# Designing a minibinder against a polymer-forming cytoskeletal protein

The target is a polymer-forming cytoskeletal protein.

Target sequence: MAMLKKEEELPRSSGEVNAVLGRGTEFEGKLTFEGEVRIAGKFTGEIFSKDRLQIDDSARIKAEISTGSLVVYGEITGNIRATQLVELKASARVKGNIETPSLVIERGVIFEGSCKMENLGKGGATVTALPKAEEKK

Starting binder sequence: GSPRLVVRLPDGRAYELELDGSVRLVILEDRYRDPATGRERRLRLTARFERDRNRPTVDVEVDGRPPPPYIEVELVQ

Predicted complex (target, then binder):
Amino acid sequence: MAMLKKEEELPRSSGEVNAVLGRGTEFEGKLTFEGEVRIAGKFTGEIFSKDRLQIDDSARIKAEISTGSLVVYGEITGNIRATQLVELKASARVKGNIETPSLVIERGVIFEGSCKMENLGKGGATVTALPKAEEKK
Amino acid sequence: GSPRLVVRLPDGRAYELELDGSVRLVILEDRYRDPATGRERRLRLTARFERDRNRPTVDVEVDGRPPPPYIEVELVQ
């Protein structure tokens, strides 16, 4: 009886939110959040947070994005401003401009646009070879 | 799995939102046209962690009021 009443707390990411906009999502508008959010569906509009955003490989994003950290597996069209870090995983496709102090790009990324890195600290933000993105319209 | 919230708009769009117990704050704001009046309306979905329930809760509003019936809100568990 007591074991059935034991509360099992779900893991917490240091107080962050773990919410997923699923593959069936088709949203047009503004997302504001605290914590971590993952997007796996279609999103058009604006995204704002001071925290972490992940774009799953199934996601198709057409948005102006302002986050703390951003991890991209899927597709983004639009401008990205991240105050801490942008990480483009091998499956990522990004079309637009990126502004961030730190950019990590895995091999295989397709990036079409410009990157502005205002690195206030160190110049070692990129330690891997950057793929050259093809310009597409 | 985790509870899913499905919100359906009159223009055929939908949101699928999966939440877990670590949700702190998520705010989604959308604009759509009222199918009866043609006026632009603002939908706001707020998901937040309620400490005394140790689980996320979700509120859906249109222009600060409860949503009209044509906004379908379904919790799938």
């Amino acid at each position: 009886m007591a074991m059935l009443k034991k509360e099992e707390e779900l893991p917490r990411s240091s107080g962050e939110v773990n919410a997923v906009l699923g593959r069936g999502t088709e949203f047009e508008g503004k997302l504001t959040f605290e914590g971590e959010v993952r997007i796996a569906g279609k999103f058009t509009g604006e995204i704002f947070s001071k925290d972490r955003l992940q774009i799953d490989d199934s996601a198709r994003i057409k948005a102006e994005i302002s986050t703390g950290s951003l991890v991209v597996y899927g597709e983004i069209t639009g401008n990205i401003r991240a105050t801490q870090l942008v990480e483009l995983k091998a499956s990522a496709r990004v079309k637009g401009n990126i502004e961030t102090p730190s950019l990590v790009i895995e091999r295989g990324v397709i990036f079409e646009g410009s990157c502005k890195m205002e690195n206030l600290g160190k110049g070692g933000a990129t330690v891997t070879a950057l793929p050259k993105a093809e310009e597409k319209k | 799995g985790s509870p899913r919230l499905v919100v359906r708009l009159p223009d055929g769009r939908a949101y699928e939102l999966e939440l877990d117990g670590s949700v702190r704050l998520v705010i989604l704001e959308d604009r759509y046209r009222d199918p009866a009046t043609g006026r632009e309306r603002r939908l706001r979905l707020t998901a937040r962690f309620e400490r005394d329930r140790n689980r996320p809760t979700v509120d859906v509003e249109v222009d600060g009021r409860p949503p009209p019936p044509y906004i379908e809100v379904e919790l799938v568990q």

All structures and binding outcomes here are computed rather than measured.

## 1. Glu16→Tyr/Leu17→Tyr/Glu18→Val/Asp30→Met

Does Glu16→Tyr/Leu17→Tyr/Glu18→Val/Asp30→Met improve or worsen binding?

Prediction: It worsens it, and the starting design remains the baseline. Originally, the binder's second strand makes backbone hydrogen bonds from Glu16 to target Gly22 and Thr25, and from Glu18 to target Val20. Binder Leu17 rests against target Leu21, and third-strand Asp30 against target Phe27. The candidate cannot be placed reliably, and no single substitution can be blamed.

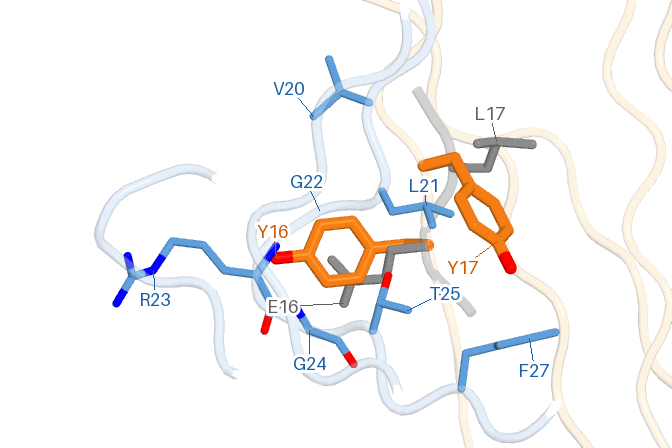
Glu16→Tyr and Leu17→Tyr, overlaid on the earlier pose near target Val20 to Thr25, with old side chains gray, new ones orange and target residues blue. The close-ups each come from a single predicted structure, whose polar contacts are dashed; a bond that most other predictions lack is treated as absent in the text.

## 2. Glu50→Asp

Does the Glu50→Asp candidate hold the target more tightly?

Prediction: Seemingly yes, by a wide margin, and it becomes the baseline. Neither side chain at this fourth-strand position steadily touches the target. Elsewhere, binder Ser22 gains a backbone hydrogen bond to target Asn18. The effect may be indirect, as the contacts do not explain its size.

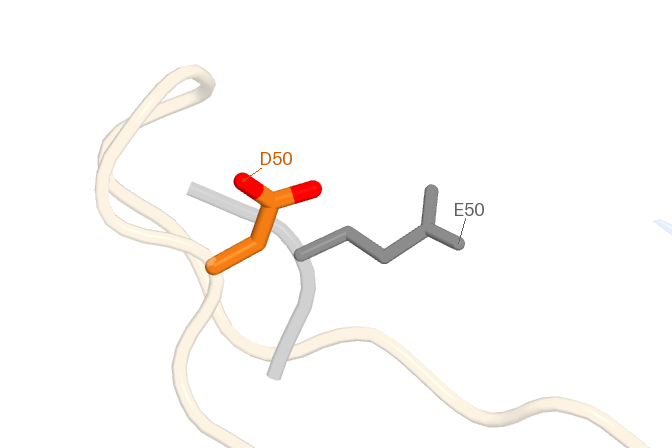
Glu50→Asp, with no target residue close enough to draw.

## 3. Tyr15→Phe/Ser22→Gly/Val23→Leu/Asp30→Gln

Claim: Tyr15→Phe/Ser22→Gly/Val23→Leu/Asp30→Gln makes a better predicted binder than the baseline. Agree or disagree?

Prediction: Agree, it binds far better, and all four substitutions carry forward. Binder Phe15 keeps tyrosine's contact with target Phe27 and adds Thr25. Binder Gln30 also stays against Phe27, while now touching target Glu28 and hydrogen-bonding to its backbone. In the binder's loop, Gly22 loses serine's bond to target Val17 but keeps the one to Asn18, which Leu23, like valine, only grazes.

As the pose shifts, binder Arg13 forms a salt bridge with target Glu28 and binder Arg31 pairs with its backbone, while binder Glu16 loses a bond to target Gly24. Removing a negative charge near Glu28 could help, but the credit belongs to the group.

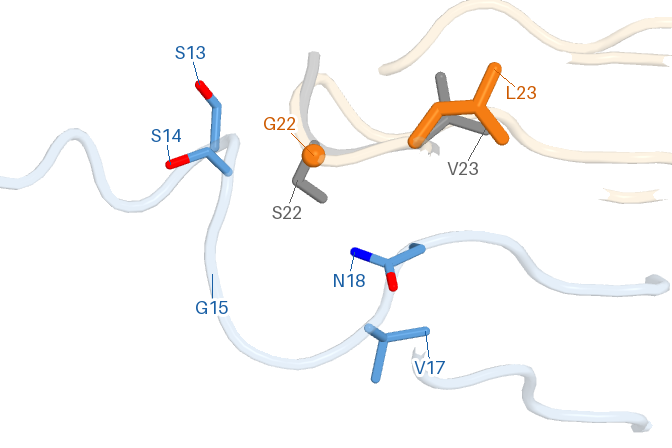
Ser22→Gly and Val23→Leu near target Val17 and Asn18.

## 4. Arg13→Ser

How does Arg13→Ser fare against the baseline?

Prediction: It fares far worse. On the binder's second strand, arginine lies against target Glu26 and forms a salt bridge with Glu28, whereas short, neutral serine holds neither. The pose moves, and binder Ala14 and Gln30 lose their hydrogen bonds to those glutamates. Arginine probably anchors this acidic end of the site.

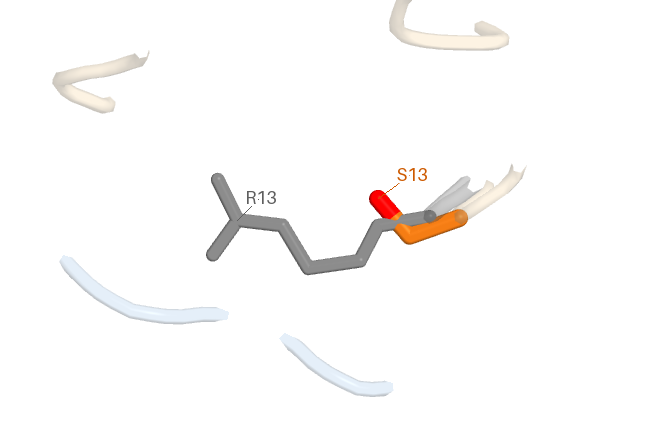
Arg13→Ser, with the old binder overlaid on the new pose and no target residue near enough to show.

## 5. Ala14→Phe/Phe15→Leu/Glu16→Met/Leu25→His

Can you tell whether Ala14→Phe/Phe15→Leu/Glu16→Met/Leu25→His helps or hurts binding?

Prediction: It hurts badly, and the baseline stands. The binder's backbone bonds survive at all four positions, but the pose shifts. Binder Leu15 trades phenylalanine's contacts with target Thr25 and Phe27 for Leu21. Target Gly24 now meets binder Phe14 instead of position 16, while binder His25 touches target Glu34 as leucine did. Losing the aromatic contact may matter, though it is not tested alone.

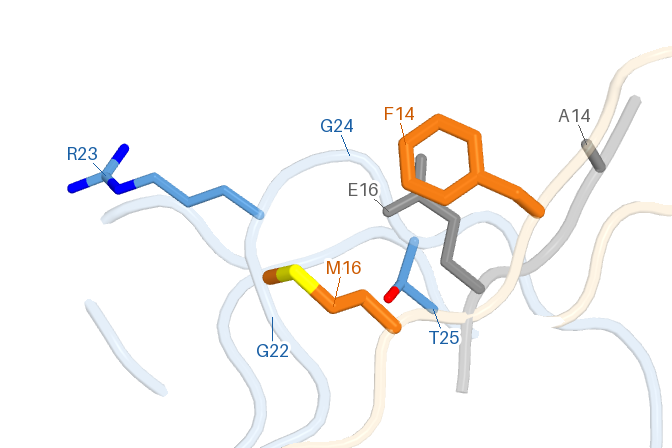
Glu16→Met and Ala14→Phe beside target Gly22 to Thr25.

## 6. Arg24→Glu

Does Arg24→Glu give the binder a tighter grip?

Prediction: Seemingly not; its grip loosens. From the binder's loop, arginine touches target Glu34 and Gly35 and forms a salt bridge with Asp51. Glutamate keeps only the Glu34 contact and brings a negative charge close to both acids, so repulsion probably replaces attraction.

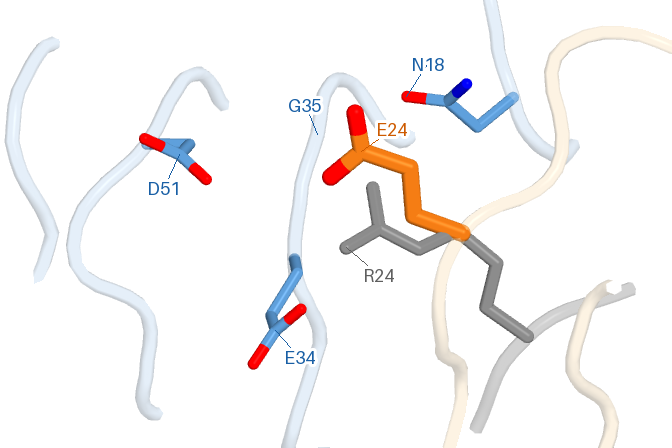
Arg24→Glu near target Glu34, Gly35 and Asp51.

## 7. Leu17→His

Claim: Leu17→His improves on the baseline's predicted binding. Agree or disagree?

Prediction: Disagree; it binds far worse. Binder Leu17 makes a hydrophobic contact with target Leu21, and with histidine no dependable pose emerges. A polar ring probably suits this greasy spot poorly. The first candidate, which also put a ring here among other changes, likewise lacked a reliable pose.

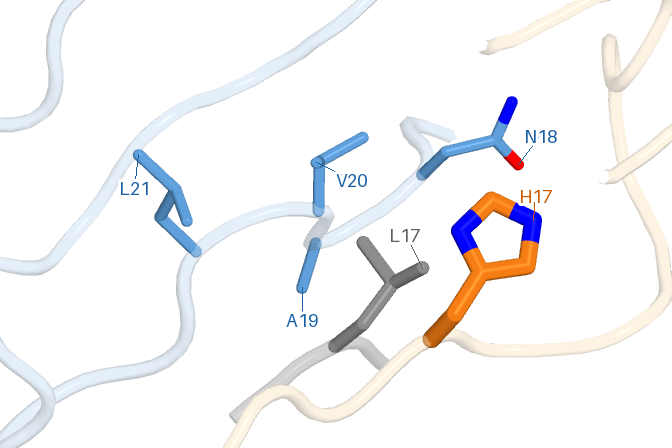
Leu17→His beside target Ala19, Val20 and Leu21.

## 8. Arg13→Lys

How does Arg13→Lys compare with the baseline?

Prediction: It fares worse. Lysine preserves the contact with target Glu26 and the salt bridge with Glu28, yet binder Gln30 loses its bond to that residue's backbone and binder Arg24 leaves target Gly35. Serine's larger loss suggests that positive charge helps, while arginine's broad, flat tip may add a better fit.

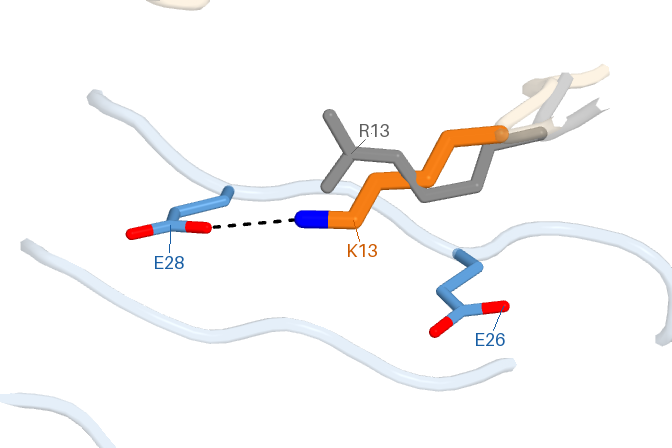
Arg13→Lys with target Glu26 and Glu28.

## 9. Leu25→Phe

Does binding improve or worsen with Leu25→Phe?

Prediction: It worsens. On the binder's third strand, both residues touch target Glu34 and pair with its backbone, and phenylalanine also reaches target Thr32 and Phe33. The added contact does not explain the loss, although a rigid ring might sit awkwardly here.

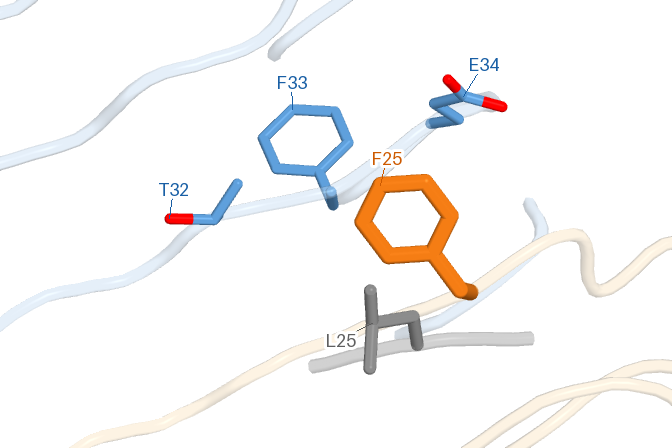
Leu25→Phe beside target Thr32, Phe33 and Glu34.

## 10. Arg24→Asn

Is the target held more firmly with Arg24→Asn?

Prediction: Seemingly not; the hold weakens. Asparagine still touches target Glu34 but gives up Gly35 and the salt bridge with Asp51. Since a neutral residue also does worse, arginine's attraction seems valuable in itself, beyond avoiding repulsion.

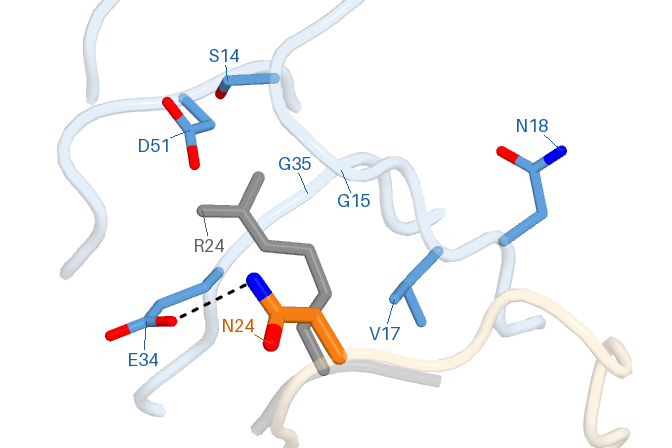
Arg24→Asn near target Asn18, Glu34, Gly35 and Asp51.

## 11. Gly22→Arg

Claim: Gly22→Arg is a better predicted binder than the baseline. Agree or disagree?

Prediction: Disagree; it binds worse. Arginine reaches target Glu16 but loses glycine's backbone bond to target Asn18, and binder Asp20 stops packing against Asn18 too. A large side chain here may pull the binder's loop out of position.

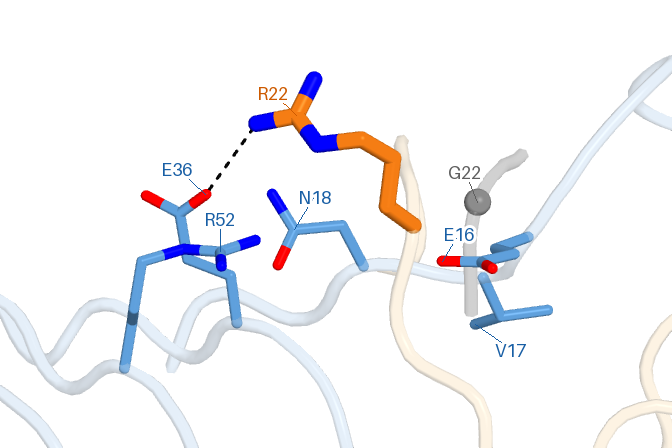
Gly22→Arg near target Glu16, Val17 and Asn18, with the old binder overlaid on the new pose.

## 12. Val26→Ile

How does the Val26→Ile candidate fare against the target?

Prediction: About as well as the baseline, so valine stays. On the binder's third strand, valine only skims a largely hydrophobic patch that includes target Ala19, Leu31, Phe33 and Val37. The slightly larger isoleucine settles against Leu31 and Phe33, with no clear benefit.

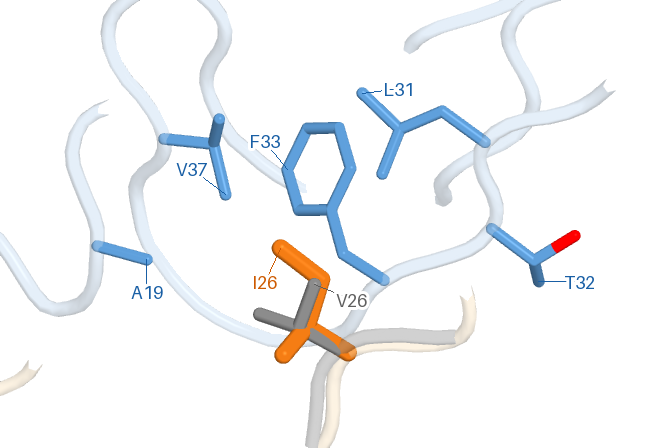
Val26→Ile near target Leu31, Phe33 and Val37, with the old binder overlaid on the new pose.

## 13. Asp20→Phe

Can you tell whether Asp20→Phe strengthens or weakens binding?

Prediction: It strengthens it, giving a new baseline. In the binder's loop, phenylalanine keeps aspartate's contacts with target Val17 and Asn18, including the backbone pairing, and extends to Ala19 and Val20. Binder Gly21 gains a backbone bond to Asn18, though binder Arg24 loses touch with target Gly35. A ring probably covers this mostly nonpolar stretch better than a small acid does.

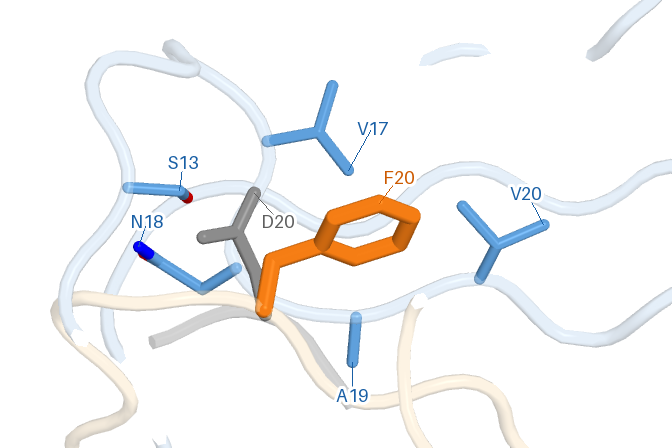
Asp20→Phe along target Val17 to Val20, with the old binder overlaid on the new pose.

## 14. Leu25→Arg

Does the Leu25→Arg candidate grip more tightly?

Prediction: Seemingly not; its grip stays similar, and leucine is kept. Arginine retains the backbone pairing with target Glu34 but loses leucine's packing and forms no salt bridge. Binder Val26 meanwhile comes against target Phe33. Position 25 seems to contribute mainly through its backbone, tolerating a flexible chain better than phenylalanine's ring.

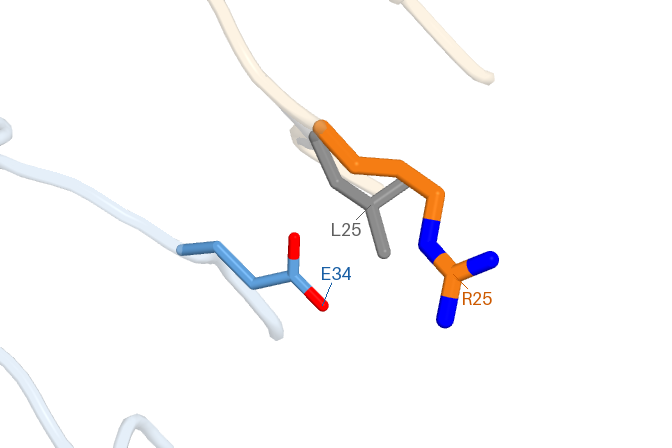
Leu25→Arg beside target Glu34.

## 15. Gln30→Gly

Claim: Gln30→Gly raises predicted affinity above the baseline. Agree or disagree?

Prediction: Disagree; it is about equal, and glutamine stays. Glycine merely brushes target Phe27 and Glu28, and the bonds from binder positions 30 and 31 to the Glu28 backbone disappear. These contacts look dispensable, so glutamine's side chain may not have driven the third candidate's gain.

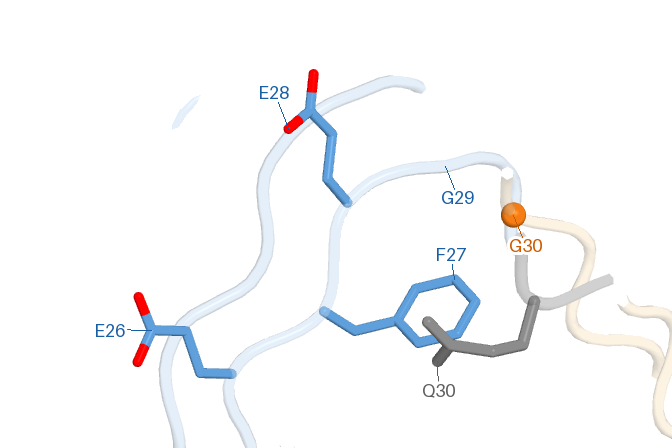
Gln30→Gly near target Phe27, Glu28 and Gly29.

## 16. Pro66→Phe

Briefly, how does Pro66→Phe compare with the baseline?

Prediction: It fares about equally and is not adopted. Proline, in a binder loop, has no lasting contact with the target. Phenylalanine meets target Met1, while binder Phe20 loses target Ala19. A chain end is often mobile and may offer little purchase.

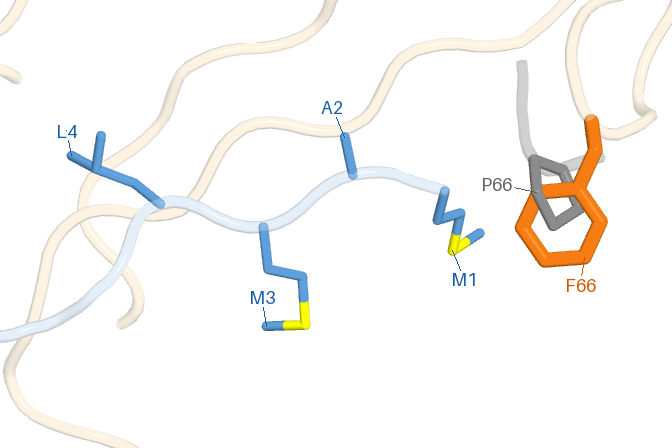
Pro66→Phe near target Met1 to Leu4.

## 17. Glu29→Arg

Does Glu29→Arg help or harm binding?

Prediction: It harms it severely. On the binder's third strand, Glu29 pairs with the backbone of target Lys30, and with arginine the binder has no reliable placement. Putting a positive charge beside that lysine may be the cause, although the glutamate shows no salt bridge to it.

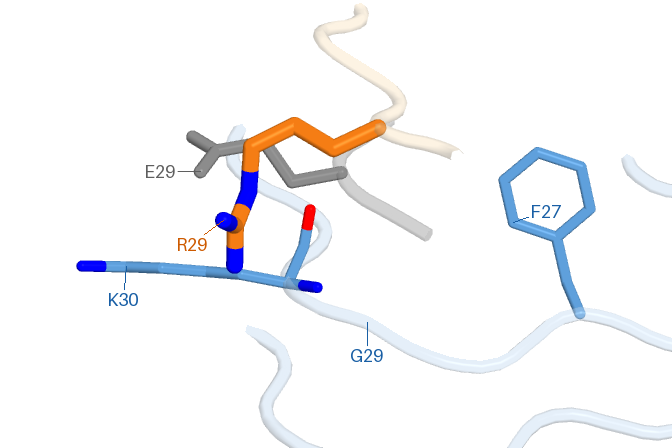
Glu29→Arg near target Phe27, Gly29 and Lys30.

## 18. Phe15→Trp/Leu28→Phe/Asp59→Glu/Leu75→Ala

Does Phe15→Trp/Leu28→Phe/Asp59→Glu/Leu75→Ala hold the target more tightly?

Prediction: Seemingly not; its grip loosens greatly, and the baseline stands. Binder Trp15 keeps target Phe27 but loses Thr25, while binder Phe28 meets target Leu21, Phe27 and Leu31 just as leucine did. Binder positions 59 and 75 have no stable target contact before or after. Despite some new packing elsewhere, larger rings may crowd the interface, or the distant substitutions may unsettle the fold; this candidate cannot separate the two.

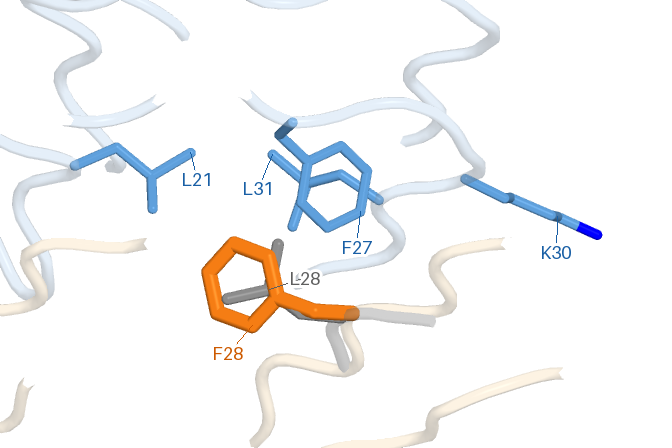
Leu28→Phe among target Leu21, Phe27 and Leu31.

## What this target wants

The best design is candidate 13, which carries Tyr15→Phe/Asp20→Phe/Ser22→Gly/Val23→Leu/Asp30→Gln/Glu50→Asp. It is predicted to bind far better than the start, with a confidently modelled interface.

Final binder sequence: GSPRLVVRLPDGRAFELELFGGLRLVILEQRYRDPATGRERRLRLTARFDRDRNRPTVDVEVDGRPPPPYIEVELVQ

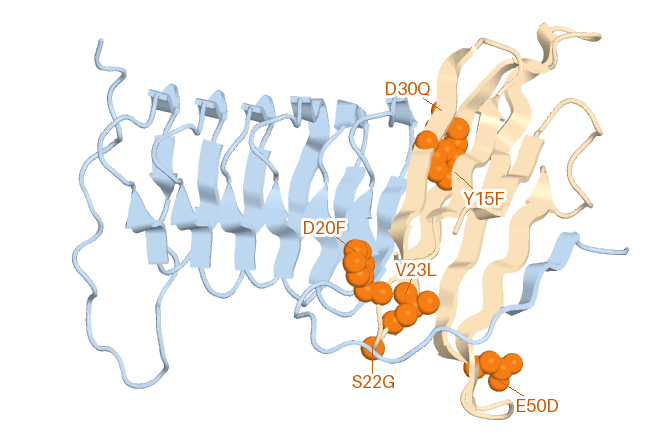
The final complex, with the target pale blue, the binder pale orange and side chains that differ from the start as orange spheres.

The predictions favor a binder whose second and third strands pair with the target's backbone, along Val20 to Glu26 and Glu28 to Glu34. Binder Phe15, Leu17 and Leu28 cover the hydrophobic patch of target Leu21, Phe27 and Leu31, though only Leu17 is tested alone. In the binder's loop, the predictions favor an aromatic residue at 20 against target Val17 to Val20, and glycine at 22 beside target Asn18. They also favor arginines at binder positions 13 and 24, facing target Glu28 and Asp51, and keeping binder Asp50, whose benefit remains unexplained.

On the binder, the predictions argue against replacing either arginine, and against histidine at 17, phenylalanine at 25, or arginine at 22 or 29. Positions 26, 30 and 66 tolerate the single substitutions tried, and extra contact alone does not guarantee better predicted binding.